# Side-chain substitutions in a minibinder against CcdB

The target was the Escherichia coli toxin CcdB, a poison of DNA gyrase.

Target sequence: MQFKVYTYKRESRYRLFVDVQSDIIDTPGRRMVIPLASARLLSDKVSRELYPVVHIGDESWRMMTTDMASVPVSVIGEEVADLSHRENDIKNAINLMFWGI

Starting design: SLMEEFERLMERFKGNAKLRASVFYIFVLILAMDGDEATEEELQTLVNGFNTLTEKDKKKILKYLKDLYKEFKNDEENKILADIARRLVEKVS

The two are predicted to dock like this:
């Protein structure tokens, strides 16, 4: 579901991802997602516009926007957060990645 | 490949210093998360990208890499990241 954060059911170099696909768009068996990486591993000089900082529990994460991918629905694990309140920042990052503005 | 994607994004953001520097920071992390020791070819590709950045961003990145090594050199979970940071500093210093 769009803007929900999930764990991976299978081994991945990432622990979490956010579903960024519209819930109106049906792609049987797959969802478009952006993985999350711990913000503590990255410089605060990394663009927040292209790589938004999001908070899940007491931890900060970076959206790895340029590593966006489709994943099989079979790898979608447990829902752990909802980022719908960050919709505009997420849309802006995706637009920046694809259109450069 | 991972390094081909790095090069493509560095070119895509040509003319945008902040985004190009951000891509560099991100790919240092992505390379470390790949789970294997970085090859010399991979590191050289990162060095080539580093050398195209502004002098201001090179200084910031160099400080970040030195601090990253100092913080994580004894952290088993992040030792590949620390080793990449050390090896990059050696190549650009």
């Amino acid at each position: 579901m769009q803007f929900k954060v999930y764990t991976y059911k299978r081994e991945s170099r990432y622990r979490l991802f956010v579903d960024v696909q519209s819930d109106i768009i049906d792609t049987p068996g797959r969802r478009m997602v952006i993985p999350l990486a711990s913000a503590r591993l990255l410089s605060d000089k990394v663009s927040r516009e292209l790589y938004p900082v999001v908070h899940i529990g007491d931890e900060s994460w970076r959206m790895m926007t340029t590593d966006m991918a489709s994943v099989p629905v079979s790898v979608i694990g447990e829902e752990v957060a909802d980022l719908s309140h960050r919709e505009n920042d997420i849309k802006n990052a995706i637009n920046l990645m694809f259109w450069g503005i | 490949s991972l390094m081909e994607e790095f090069e493509r994004l560095m070119e895509r953001f040509k003319g945008n210093a902040k985004l190009r520097a951000s891509v560099f920071y991100i790919f240092v992390l992505i390379l470390a998360m790949d789970g294997d020791e970085a090859t010399e070819e991979e590191l050289q590709t990162l060095v080539n990208g580093f050398n195209t950045l502004t002098e201001k961003d090179k200084k910031k990145i160099l400080k970040y890499l030195k601090d990253l090594y100092k913080e994580f050199k004894n952290d088993e979970e992040n030792k590949i990241l620390a080793d990449i940071a050390r090896r990059l500093v050696e190549k650009v210093s």

This 93-residue minibinder laid its second helix across CcdB, with Ser22, Tyr25, Ile26 and Leu29 against the target's stretch from Leu41 to Tyr51, mostly loop. Helix 1 reached target Leu50, Thr66 and Met97, while helix 4 covered target Leu41 to Ser43. All structures and binding outcomes here were computed, and none was measured. Each design was built on the best so far, called the baseline. Residues belong to the binder unless assigned to the target.

1. The first design changed arginine 12 to lysine, isoleucine 26 to valine and leucine 29 to valine. Arg12 had hydrogen-bonded to the target's Met97 backbone, while the others met a hydrophobic patch around target Leu42. The variant's predicted affinity increased greatly, and it became the baseline. Lys12 bonded to the target's Phe98 backbone, Val26 lost target Leu42, and Val29 gained target Met64. Smaller side chains may have seated helix 2 better, though no substitution was tested alone.

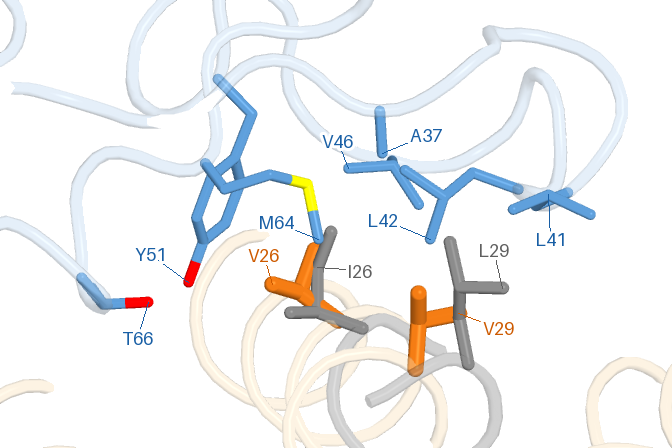
Isoleucine 26 and leucine 29 to valine near target Leu42 and Met64, with old side chains gray, new ones orange and target residues blue. Throughout, dashed lines are the polar contacts of just the one model drawn; the description keeps to bonds found in a majority of the models.

2. Next came lysine 18 to tyrosine, leucine 19 to methionine, tyrosine 25 to glutamine and valine 26 to phenylalanine. These helix 2 residues had lined the target's Ser43 to Tyr51 loop. Against CcdB, the variant was predicted to perform far worse than the baseline. It could not be placed reliably, so crowding by Phe26 is only a plausible explanation.

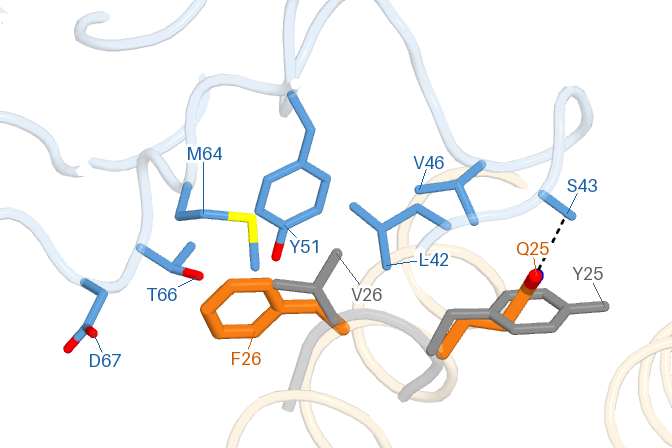
Valine 26 to phenylalanine and tyrosine 25 to glutamine, with target Leu42, Val46 and Tyr51.

3. This design combined leucine 19 to lysine, valine 23 to isoleucine, aspartate 36 to lysine and glutamate 77 to arginine. Leu19 had rested on target Leu50, Val23 had grazed it, Asp36 was free, and Glu77 had a backbone hydrogen bond with target Arg13. Modelled binding came out weaker than for the baseline. Lys19 left its hydrophobic partner for the target's Ile101 backbone, and Arg77 approached the like-charged target Arg15. Either could have hurt.

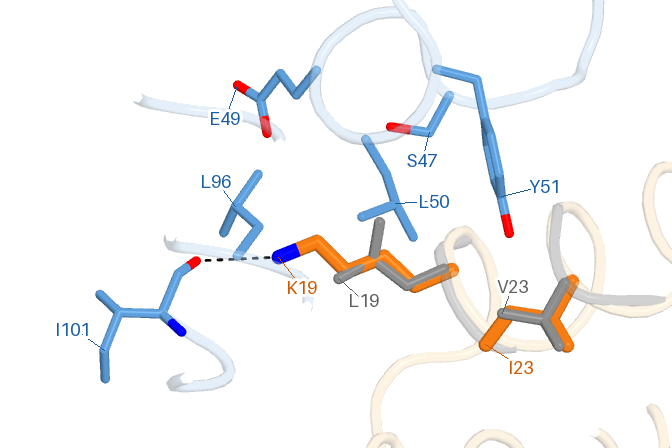
Leucine 19 to lysine and valine 23 to isoleucine, with target Leu50, Tyr51 and Ile101.

4. Tyrosine 25 went to glutamine, valine 26 to serine and glycine 35 to tyrosine. The first two had shared target Val46, and Gly35, in a loop, had brushed target Arg13. When these entered the baseline, predicted binding held steady. The new residues hydrogen-bonded to target Ser43, Tyr51 and Glu11, respectively, perhaps compensating for lost packing.

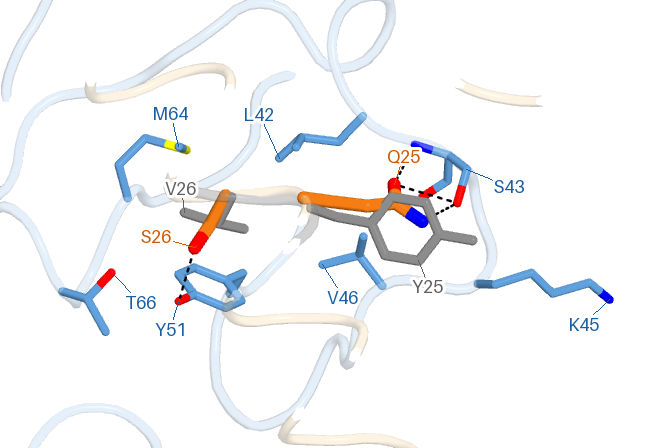
Valine 26 to serine and tyrosine 25 to glutamine, with target Ser43, Val46 and Tyr51.

5. The substitutions were arginine 8 to methionine, leucine 9 to threonine and lysine 18 to serine. Arg8 had lacked a stable partner, Leu9 had touched target Thr66, and Lys18 had formed a salt bridge with target Glu49. Computed affinity was maintained. Thr9 kept only a faint contact and Ser18 none, suggesting that the original interactions contributed little.

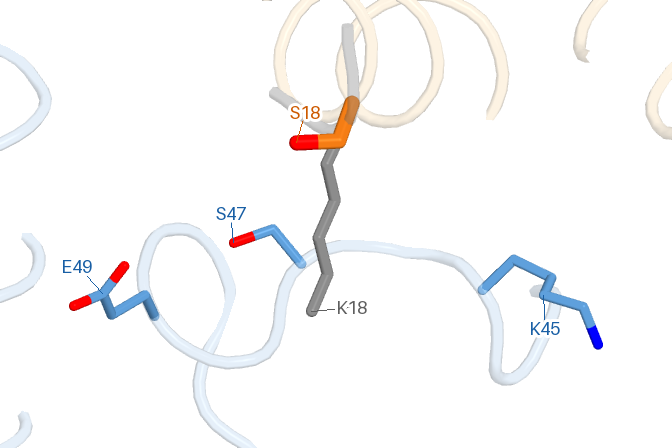
Lysine 18 to serine, with target Lys45, Ser47 and Glu49.

6. Alanine 32 was changed to tryptophan, methionine 33 to glutamate and tyrosine 64 to threonine. Ala32 had skimmed target Arg13, Met33 had lain against target Arg13 and Tyr14, and Tyr64 had hydrogen-bonded to the target's Leu41 backbone. The variant performed far worse than the baseline in the predictions. Trp32 reached target Leu41, but Glu33 made little contact and Thr64 lost the backbone bond. Losing two well-packed side chains probably outweighed the gain.

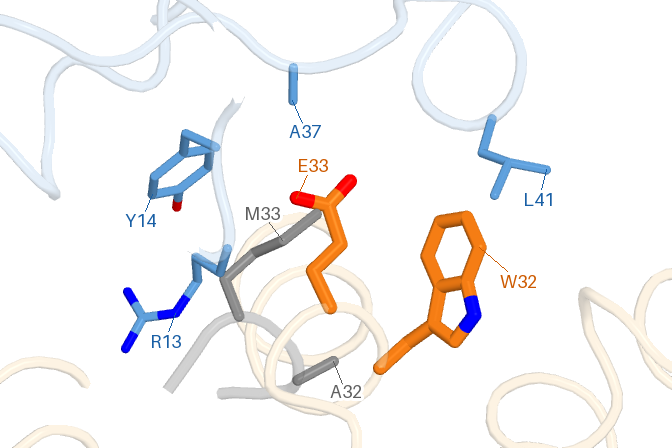
Methionine 33 to glutamate and alanine 32 to tryptophan, with target Arg13, Tyr14 and Leu41.

7. This design took tyrosine 25 to glutamine, lysine 60 to aspartate, tyrosine 64 to glutamate and phenylalanine 72 to histidine. Together these had contacted the target between Arg40 and Val46. Predicted binding came out much weaker than for the baseline. No dependable arrangement emerged, but removing three aromatic side chains may have stripped too much packing from one patch.

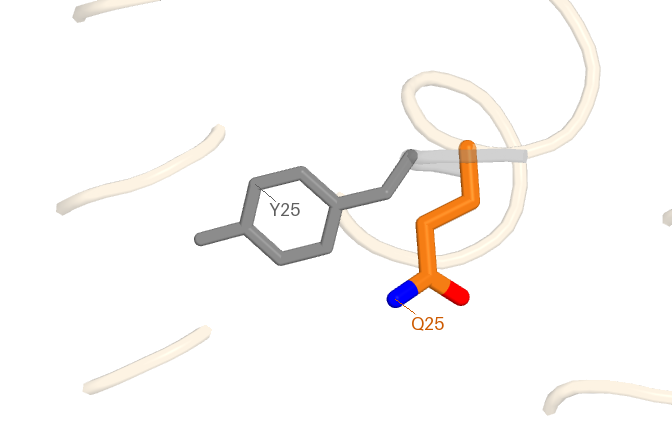
Tyrosine 25 to glutamine, with the old binder overlaid on the new pose and no target residue near enough to draw.

8. Phenylalanine 27 went to tyrosine, lysine 60 to aspartate and aspartate 67 to arginine. Phe27 had touched target Thr66 and Lys60 target Lys45, while Asp67 had no regular partner. With these introduced, modelled binding improved, giving a new baseline. Tyr27 hydrogen-bonded to target Thr66, and Arg67 to the backbone of target Arg40 and Leu42. These bonds and the removal of a positive charge beside target Lys45 may have helped jointly.

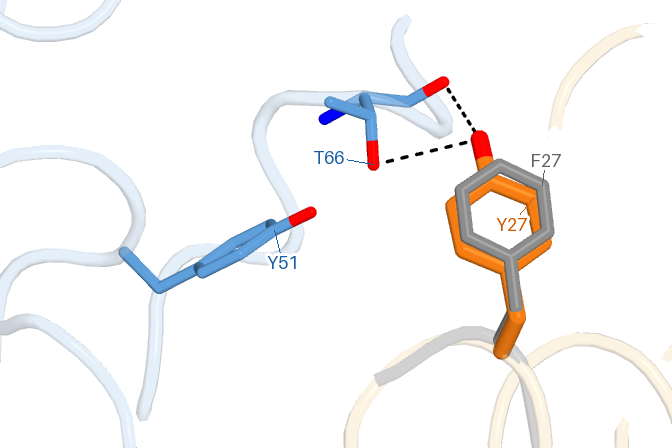
Phenylalanine 27 to tyrosine, with target Tyr51 and Thr66.

9. Next were lysine 18 to glutamate, isoleucine 30 to glutamate, asparagine 74 to aspartate and asparagine 78 to tyrosine. Lys18 had met target Ser47 and Ile30 target Asp67, while the loop asparagines made little or no contact. Predicted affinity was maintained. Glu30 paired with target Arg13, and Tyr78 settled on target Leu41. Repulsion between Glu30 and target Asp67, plus Tyr27's lost contacts, may have cancelled those gains.

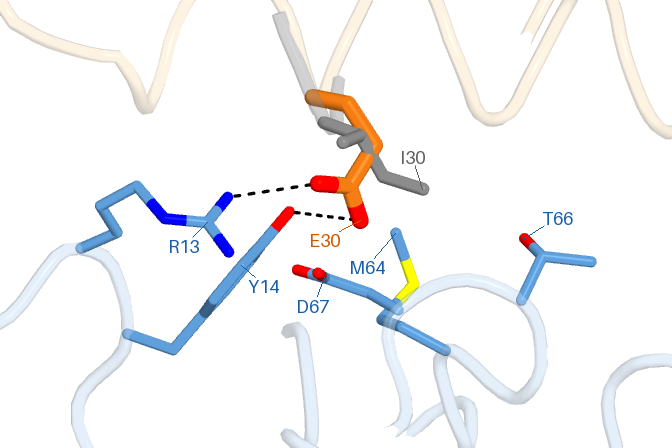
Isoleucine 30 to glutamate, with target Arg13, Tyr14 and Asp67.

10. This design changed tyrosine 25 to glutamate, valine 28 to isoleucine, isoleucine 30 to glutamate and tyrosine 64 to tryptophan. Both tyrosines had touched target Ser43, Ile30 had met target Asp67, and Val28 was unengaged. The variant was predicted to perform worse than the baseline. Glu25 bonded to target Ser43 and Trp64 preserved the old contacts, but Tyr27 lost its hydrogen bonds. Glu30 again faced target Asp67, now without a compensating salt bridge, a possible cause.

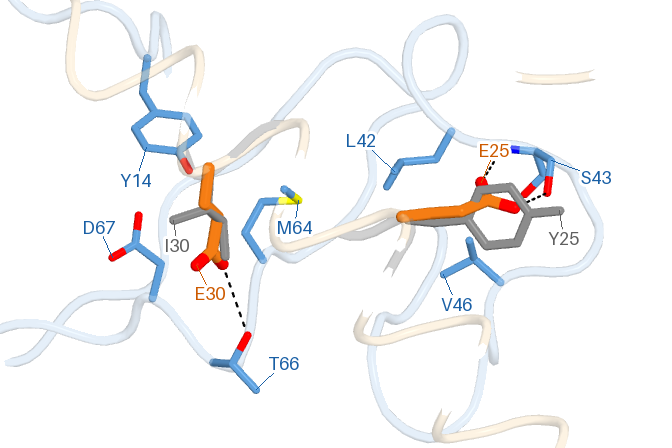
Tyrosine 25 and isoleucine 30 to glutamate, with target Ser43, Thr66 and Asp67.

11. Tyrosine 25 was changed to methionine, valine 29 to isoleucine and phenylalanine 72 to tyrosine. Tyr25 had covered target Ser43, Lys45 and Val46, and the others had shared target Leu41. Computed binding came out about equal to the baseline. Those contacts survived, which probably sufficed even though Arg67 lost its hydrogen bonds.

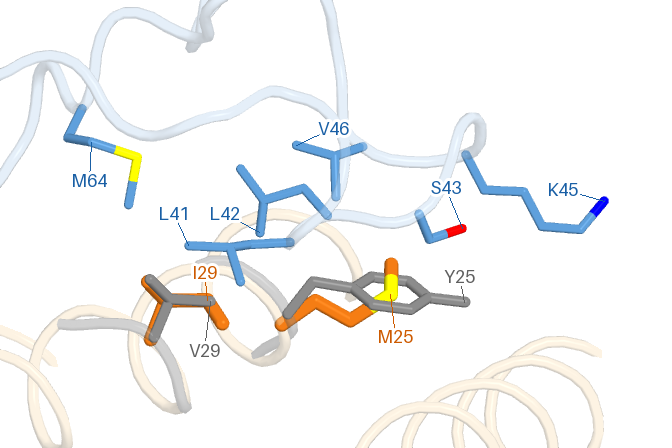
Tyrosine 25 to methionine and valine 29 to isoleucine, with target Leu41, Val46 and Met64.

12. The substitutions were tyrosine 25 to glutamate, aspartate 34 to histidine, aspartate 36 to glycine and asparagine 78 to tyrosine. Only Tyr25, on the target's Ser43 loop, had made substantial contact. When these were introduced, predicted binding improved slightly, and the design became the baseline. Glu25 hydrogen-bonded to target Ser43 and His34 to target Asp67, while Tyr78 leaned on target Leu41. Glu25 and Tyr78 had each appeared alongside Glu30 without a net gain, so any benefit seemed to depend on context.

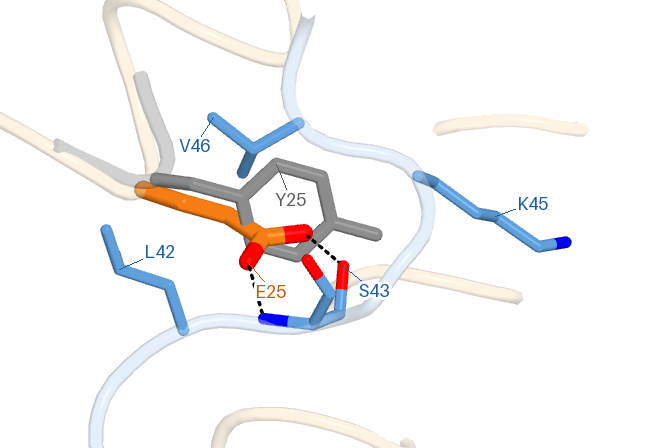
Tyrosine 25 to glutamate, with target Ser43, Lys45 and Val46.

13. Lysine 18 went to glutamate, tyrosine 64 to arginine and isoleucine 80 to leucine. Lys18 had touched target Ser47, Tyr64 had spanned target Leu41 to Ser43, and Ile80, in helix 5, had grazed target Arg13. Modelled affinity was maintained. Arg64 retained the bond to the target's Leu41 backbone and added one to target Arg40, suggesting that a long hydrogen-bond donor could replace the ring.

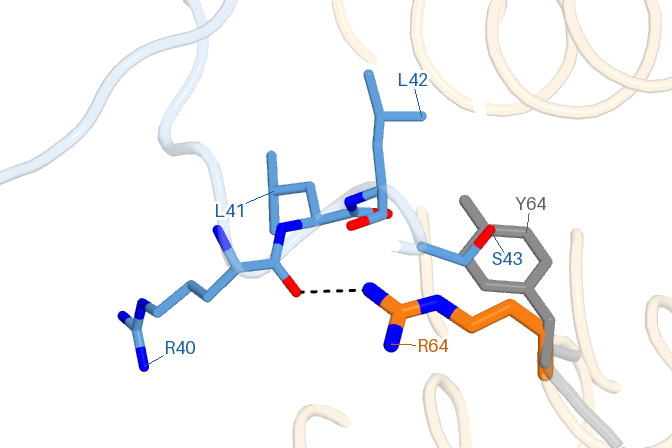
Tyrosine 64 to arginine, with target Arg40, Leu41, Leu42 and Ser43.

14. This design combined lysine 12 to alanine, tyrosine 27 to phenylalanine and isoleucine 80 to leucine. Tyr27 had hydrogen-bonded to target Thr66, while the others scarcely reached CcdB. The variant's predicted performance was on par with the baseline. Phe27 kept the packing without the bonds, so the hydroxyl added in design 8 appeared dispensable here.

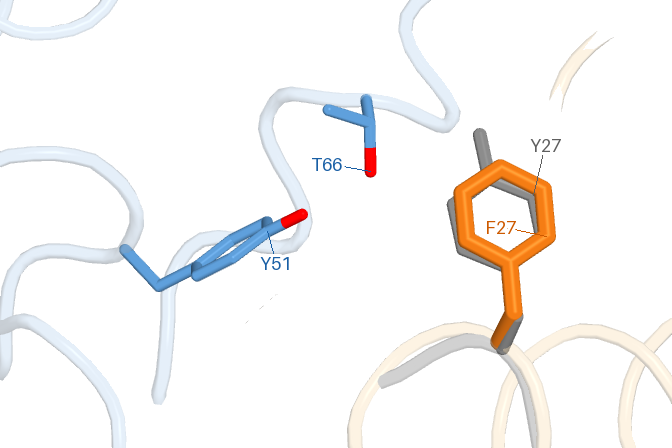
Tyrosine 27 to phenylalanine, with target Tyr51 and Thr66.

15. Leucine 2 was changed to tyrosine, lysine 18 to leucine, glycine 35 to aspartate and aspartate 60 to glutamate. Leu2 had brushed target Asp67, Lys18 had met target Ser47, Gly35 had bonded to target Arg13, and Asp60 had paired with target Lys45. Expected binding came out about equal to the baseline. Glu60 preserved the salt bridge, and the contacts weakened at positions 18 and 35 were probably minor.

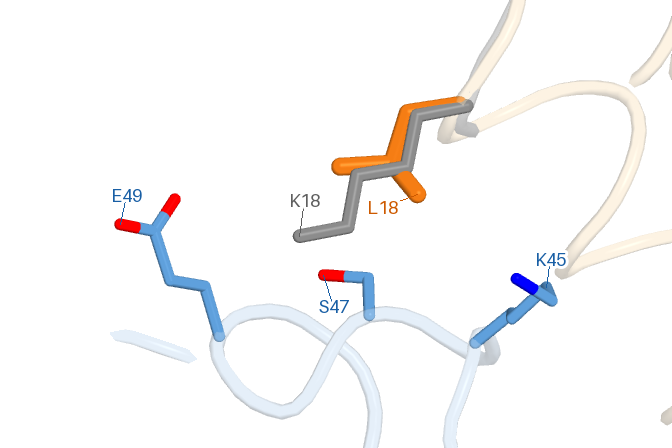
Lysine 18 to leucine, with target Lys45, Ser47 and Glu49.

Design 12 was the best overall. It carried the substitutions of designs 1, 8 and 12, had a confidently modelled interface, and was predicted to bind far better than the start.

Final sequence: SLMEEFERLMEKFKGNAKLRASVFEVYVVILAMHGGEATEEELQTLVNGFNTLTEKDKKDILKYLKRLYKEFKNDEEYKILADIARRLVEKVS

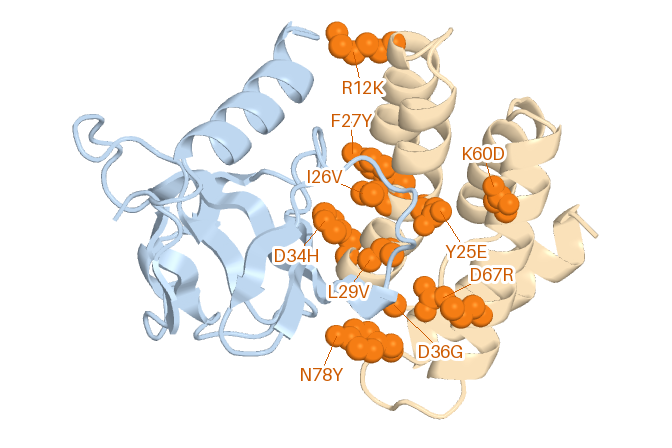
The final complex, with CcdB pale blue, the binder pale orange and side chains that differ from the start as orange spheres.

The predictions favored compact side chains where helix 2 met target Leu41, Leu42, Tyr51 and Met64: valine at 26, with serine tolerated, and valine or isoleucine at 29. Around these, the best designs kept hydrophobic Leu19 and Met33, aromatic rings at 27 and 72, and a long side chain at 64 able to hydrogen-bond to the target's backbone. An acid at 60 complemented target Lys45, while positions 18 and 25 accepted varied chemistry. Because substitutions came in groups, the warnings are tentative, but the predictions disfavored designs with a bulky ring at 26, a charge at 19 or 33, a short or acidic residue at 64, or an uncompensated like charge beside target Arg15 or Asp67.